Q: Which surface of the IS66 family insertion sequence element accessory protein TnpB, from Sphingobacteriaceae, does this nanobody cover?

Target sequence: MSLLSLPAHVHYYLYAGHADMRRTFEGLCDLVRNEMQADPLDHQVYIFINRRGTQVKLLLWEGDGFSIYHKRLEAGTFERPAATGNGQQVIISRTSLQLILQGVRLQSVSYRKRYERKPSS

Starting nanobody: QVQLVESGGGLVQAGGSLRLSCTASGYSVSDYNSAWYRQAPGKERELVAAIFTTGSTYYADSVKGRFTISRDNTKNTVSLQMDSLKPEDTAVYYCNAKGYDPTINEVVNFWGQGTQVTVSS

This is the structural model for those sequences.
Amino acid sequence: MSLLSLPAHVHYYLYAGHADMRRTFEGLCDLVRNEMQADPLDHQVYIFINRRGTQVKLLLWEGDGFSIYHKRLEAGTFERPAATGNGQQVIISRTSLQLILQGVRLQSVSYRKRYERKPSS
Amino acid sequence: QVQLVESGGGLVQAGGSLRLSCTASGYSVSDYNSAWYRQAPGKERELVAAIFTTGSTYYADSVKGRFTISRDNTKNTVSLQMDSLKPEDTAVYYCNAKGYDPTINEVVNFWGQGTQVTVSS
């Protein structure tokens, strides 16, 4: 990831539709506002994949401007996680996005046990 | 258990004003993005105005300068002030709430039942 790194404490929202990769900053912000019903300035990462699954863009407001990460595969496709009933977007984990970007099938991995701190009440 | 109940619709002459109100129950309006959509007979539902959790607003070009969205956290309501109404504003207006719910780690999307607005010439 050339955008410095994937931030750890934000949400990653995948647009459930197919995005035309000719869309730039304004065009992707339009998808966020109109199709995903979200604020593109909210410091979350918005993810777009084209119909063929060969290209991905990540859009992030950094406080003083937008950054776009754009990757085009020379062979193969990006996995697209299934939408879960909301229609226009899917929340994915930072780990799942990293696996998708590296070409690892999401179903081929599982978590080993780790310590989980209980939330304070 | 979430409910959105619209009110304030009705018949008004062109050039007149109406104020729509959406009363939310089961959540706080400060926690989710709120929007008004409208649907005229034979047309697709369209976004009219949105107010995001940050307080930022968005308006469709067809209503900009005539409509004002606002949020009242004390009354738990979202309102749409509609001024300089035109016959083409005739539609069913729907209240919408959408956003990330951290308790279930999901994007939620709630709709009201709609209120009719009719603008006569």

A: The site spans strand residues H11, Y13, Q89 and I91, helix residues R33, N34 and M36, and loop residues Q37, A38, D39, L41 and T84. Numbering runs sequentially along each chain, with no antibody scheme. All structures and binding changes here are computed predictions, not observations.

Q: The starting nanobody is the first template, the design to beat. What does Y100S in its CDR3 do?

A: The starting design has no reliable pose, so Y100 has no known partners. The predicted effect is negative. The variant cannot be placed reliably either, leaving no contacts to explain the result, and Y100 stays.

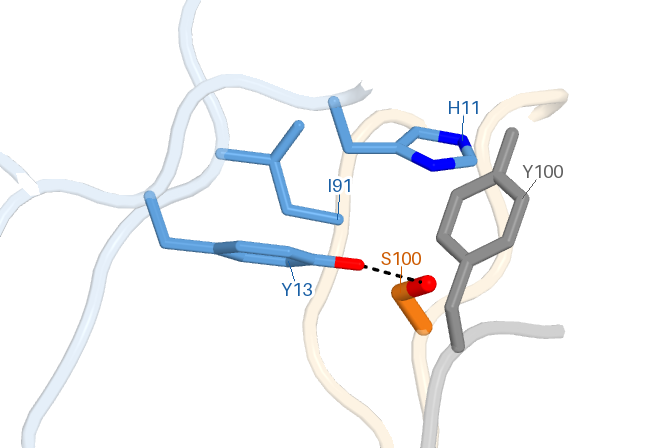
Y100S near target H11, Y13 and I91, with the old side chain gray, the new one orange and target residues blue. Dashes in these pictures mark polar contacts in a single prediction; the discussion ignores those that don't recur across predictions.

Q: And S56R in CDR2, where the serine's contacts are likewise unknown?

A: It is predicted to stabilize the complex and becomes the template. A defined pose emerges, with R56 forming a salt bridge to target D39 and lying against L41. Arginine probably suits this loop because it offers a charged tip for the acid and a long stem for the leucine.

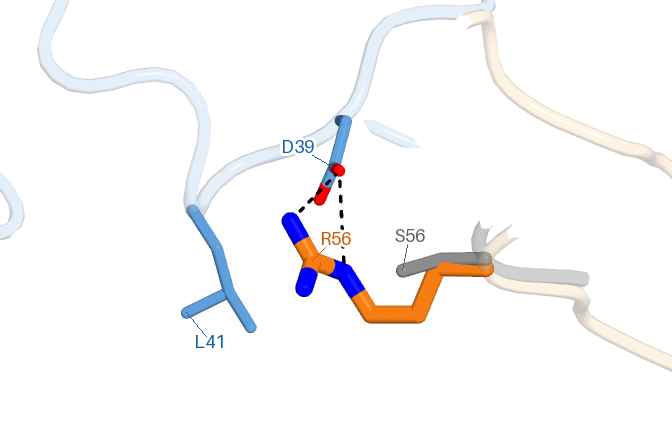
S56R with target D39 and L41.

Q: In this template, binder Y100 rests against target H11 and I91. How does Y100W fare?

A: The predicted effect is negative, and the pose becomes uncertain. The larger indole may be hard to fit against these strands. The substitution is dropped.

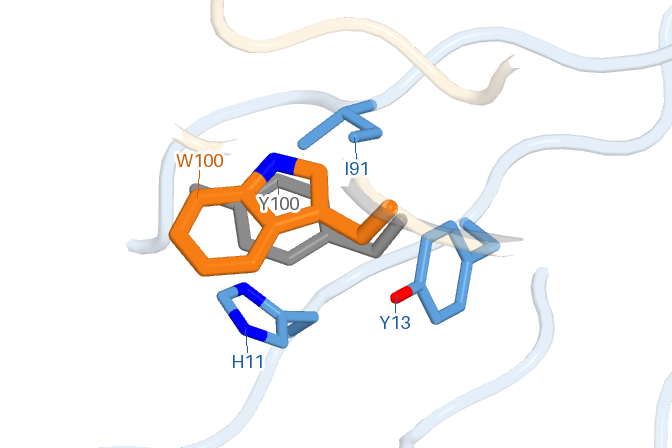
Y100W with target H11, Y13 and I91.

Q: Binder N33, in CDR1, hydrogen-bonds to the backbone of target Q37. What about N33F?

A: It is predicted to destabilize the complex severely, and no dependable pose remains. Phenylalanine has no polar group to offer the backbone, which likely accounts for the loss. N33 stays.

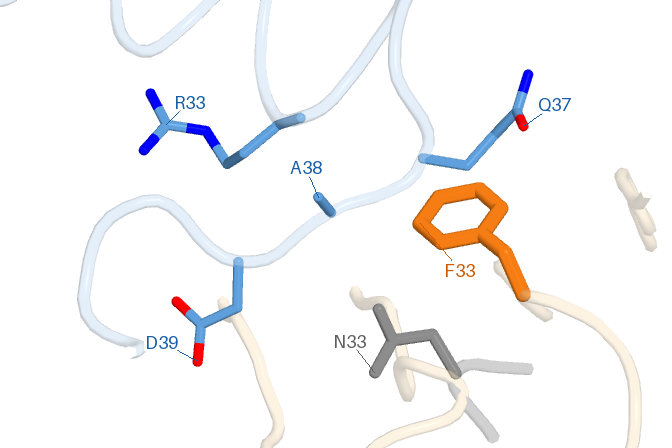
N33F with target R33, Q37, A38 and D39.

Q: R56K keeps the positive charge at the binder position touching target D39 and L41. What happens?

A: The predicted effect is strongly negative, and the model can no longer settle on a pose. Charge alone seems insufficient: arginine's flat guanidinium can engage a carboxylate in ways that lysine's amine cannot. The template keeps R56.

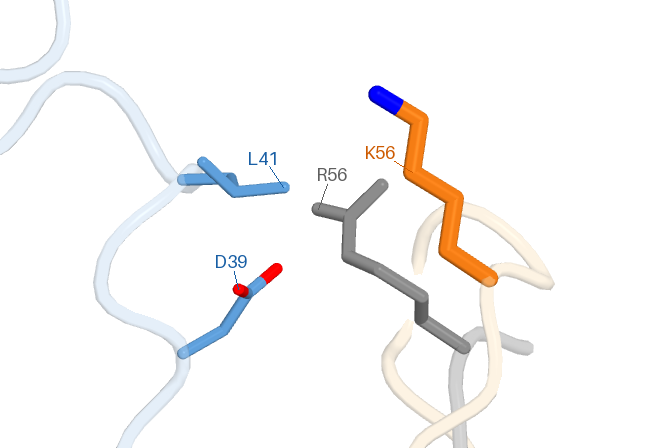
R56K with target D39 and L41.

Q: Binder Y58, in CDR2, leans on target R33. What does Y58A do?

A: The predicted effect is neutral. Alanine only grazes R33, and binder K98 loses contact with target M36. Meanwhile, binder F52 meets target Q37, T54 hydrogen-bonds to D39, and R56 settles against D39. These shifts may offset the missing ring. With no net gain, Y58 stays.

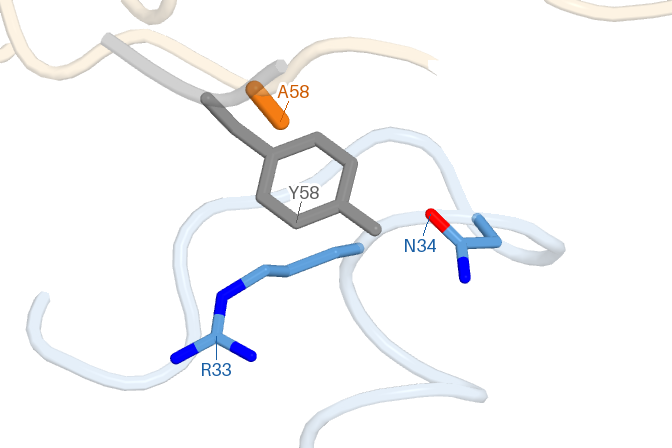
Y58A with target R33 and N34.

Q: What about Y100S on the template carrying R56, where the tyrosine contacts target H11 and I91?

A: Here it is predicted to stabilize the complex, and it is carried forward. S100 hydrogen-bonds to target Y13, suggesting that a small polar group suits this spot better than a ring. The same substitution lost ground in the first round, so its benefit may depend on R56 establishing the pose.

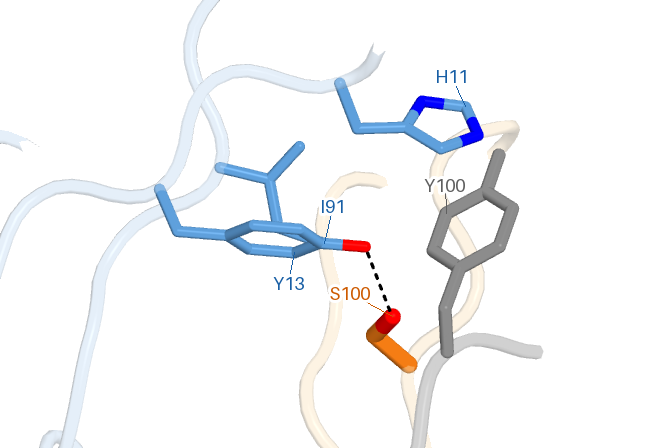
Y100S with target H11, Y13 and I91.

Q: Binder R56 lies against target D39 and L41 and pairs with the aspartate's charge. How does R56F compare?

A: A large destabilization is predicted, with no trustworthy pose. A phenyl ring could cover leucine but cannot form a salt bridge. Together with the lysine result, this points to a need for arginine itself, which stays.

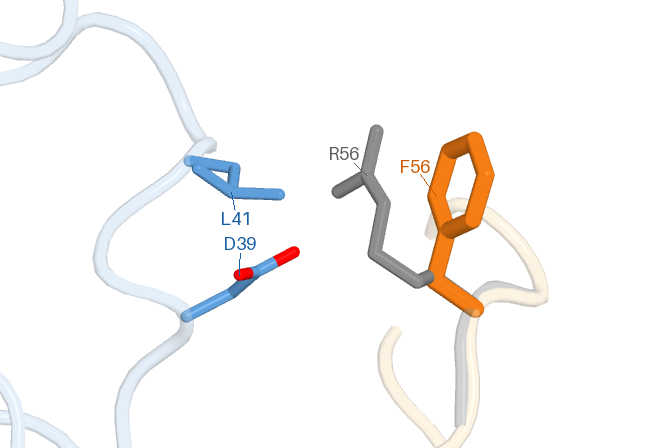
R56F near target D39 and L41, with the variant laid onto the earlier design's pose.

Q: Binder P102, in CDR3, sits against target H11. What follows from P102D?

A: The predicted effect is strongly positive, and D102 joins the template. Aspartate hydrogen-bonds to H11, which proline's side chain cannot do. That polar pairing plausibly helps, although replacing proline may also let the loop adjust.

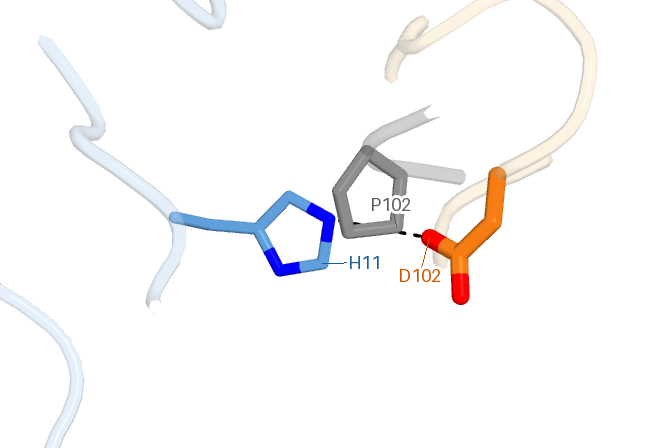
P102D with target H11, the old binder laid onto the new pose.

Q: Binder V107, also in CDR3, nestles among target Y13, Q89 and I91. What does V107I do?

A: It is predicted to destabilize the complex greatly, so V107 stays. Isoleucine touches the same residues, and binder K98 even gains a hydrogen bond to the backbone of target M36. The contacts do not explain the loss, though the extra carbon may strain a snug fit.

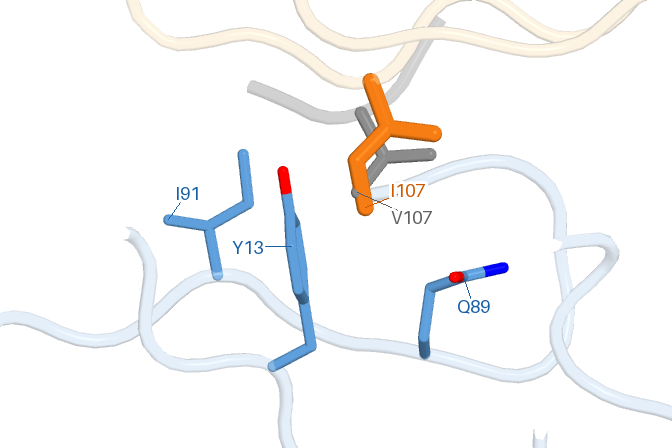
V107I with target Y13, Q89 and I91.

Q: And D102G, at the binder residue that hydrogen-bonds to target H11?

A: The predicted effect is sharply negative. Glycine makes no lasting target contact, while binder K98 loses its hydrogen bond to target Q89 and rests against M36. Simply removing proline therefore seems unlikely to explain the earlier gain: aspartate appears to contribute, and glycine may leave the loop too mobile. D102 is retained.

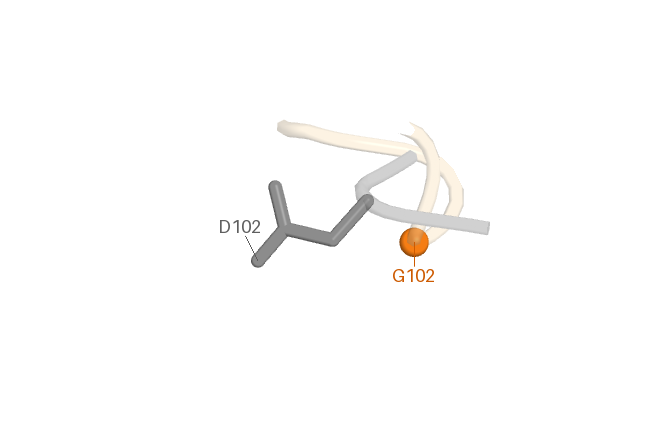
D102G with the old binder laid onto the new pose and no target residue close enough to draw.

Q: What does N33G do, given binder N33's hydrogen bond to the target Q37 backbone?

A: The complex is predicted to be much less stable, and its pose is unresolved. Both a bulky ring and no side chain at all fare badly here, so the missing hydrogen bond is the likely common cause. N33 remains.

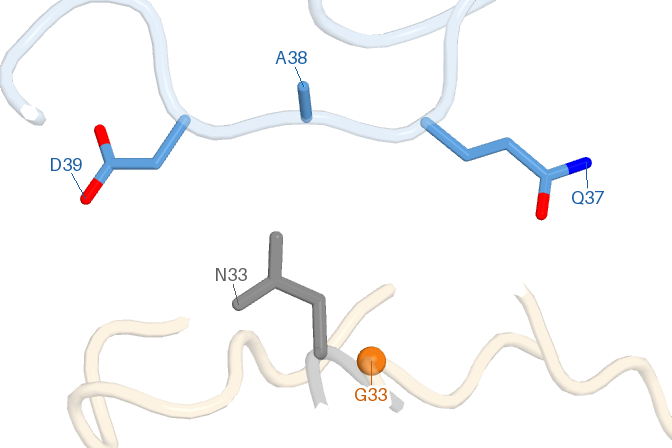
N33G with target Q37, A38 and D39.

Q: Binder N96, at the base of CDR3, only brushes target Q37. How about N96Y?

A: The predicted effect is heavily negative, and it is discarded. Yet Y96 lies against Q37 and hydrogen-bonds to it, binder Y37 also bonds to Q37, and K98 bonds to the target M36 backbone. These contacts do not account for the result, and they show that added hydrogen bonds need not improve a prediction.

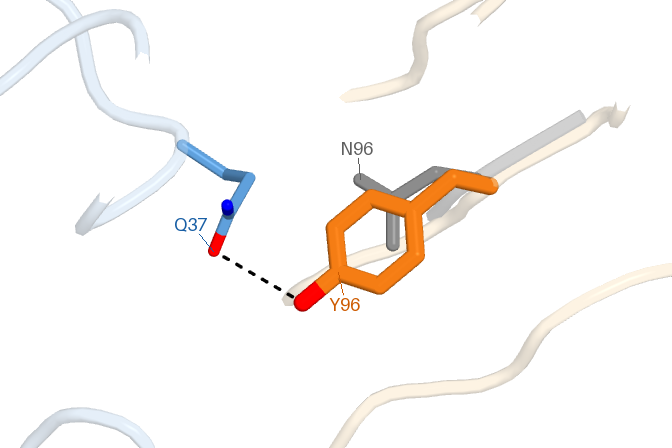
N96Y with target Q37.

Q: Binder K98, in CDR3, runs alongside target Q37 and hydrogen-bonds to Q89. What comes of K98Q?

A: This is predicted to destabilize the complex markedly, leaving the binder's placement in doubt. Glutamine can form hydrogen bonds but is shorter and uncharged, so lysine's reach or charge probably matters. K98 is kept.

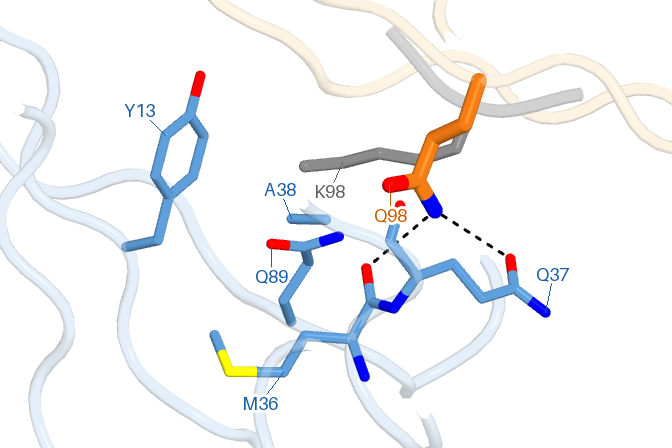
K98Q with target Y13, M36, Q37, A38 and Q89.

Q: What about V107L, where binder valine meets target Y13, Q89 and I91?

A: A large negative effect is predicted, and no convincing pose is found. Leucine and isoleucine are both hydrophobic and one carbon larger than valine, so their shared result suggests limited room. The template keeps V107.

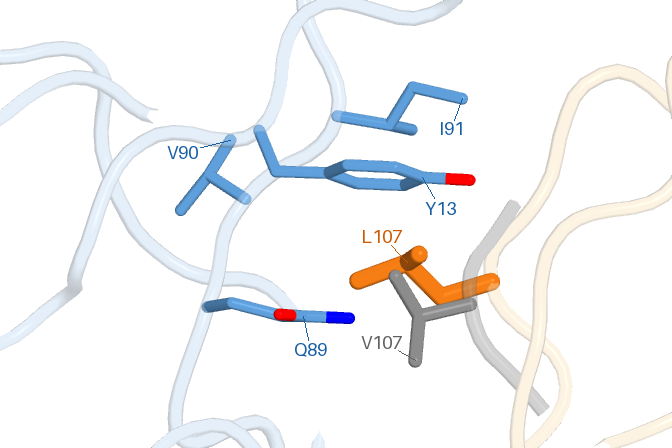
V107L with target Y13, Q89, V90 and I91.

Q: In the current template, binder S100 makes only glancing contact with target H11, Y13 and I91. What does S100N do?

A: It is predicted to stabilize the complex and is adopted. N100 hydrogen-bonds to Y13 and fits against Y13 and I91, probably reaching farther than serine without an aromatic ring's bulk. Binder Y37 and N109 gain hydrogen bonds to target Q37, while the bonds from K98 to Q89 and from D102 to H11 disappear. The benefit may thus reflect a wider rearrangement.

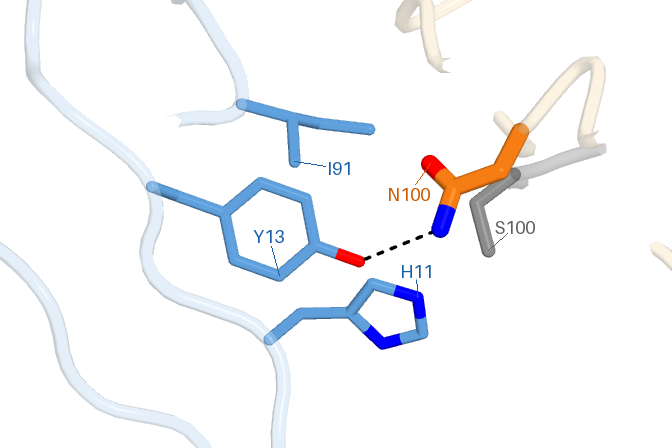
S100N with target H11, Y13 and I91.

Q: Which design comes out best overall?

A: The one carrying S56R/Y100N/P102D relative to the start. Its predicted binding is far better, and its interface is modelled with confidence.

Final nanobody: QVQLVESGGGLVQAGGSLRLSCTASGYSVSDYNSAWYRQAPGKERELVAAIFTTGRTYYADSVKGRFTISRDNTKNTVSLQMDSLKPEDTAVYYCNAKGNDDTINEVVNFWGQGTQVTVSS

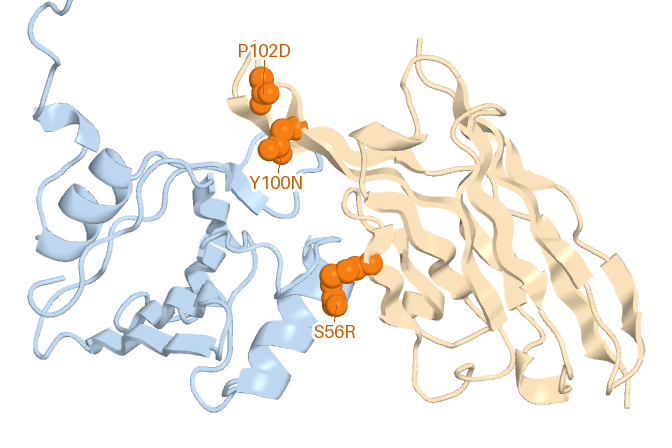
The final complex, with the target pale blue, the binder pale orange and side chains differing from the start as orange spheres.

Q: What does this target want from a binder?

A: At the target's loop, the predictions favor arginine at binder position 56 for D39 and L41, and asparagine at 33 for the Q37 backbone. Target Q37 is a hub, also met by binder Y37, K98 and N109, with lysine preferred to glutamine at 98. Binder F52 covers target A38 and D39. Along the target's helix, framework L47 contacts R33 and N34, and framework Y37 bonds to the N34 backbone. Binder Y58 touches R33 but appears dispensable.

On the strands, the predictions favor compact side chains: asparagine at binder position 100 for target Y13 and I91, and valine at 107 for Y13, Q89 and I91. Aspartate is favored at 102, although its bond to target H11 is absent from the final model.

They argue against extra bulk at 96 or 107, tryptophan at 100, glycine at 33 or 102, and phenylalanine at 33 or 56. Even lysine for arginine at 56 is disfavored, so shape appears to matter here as well as charge.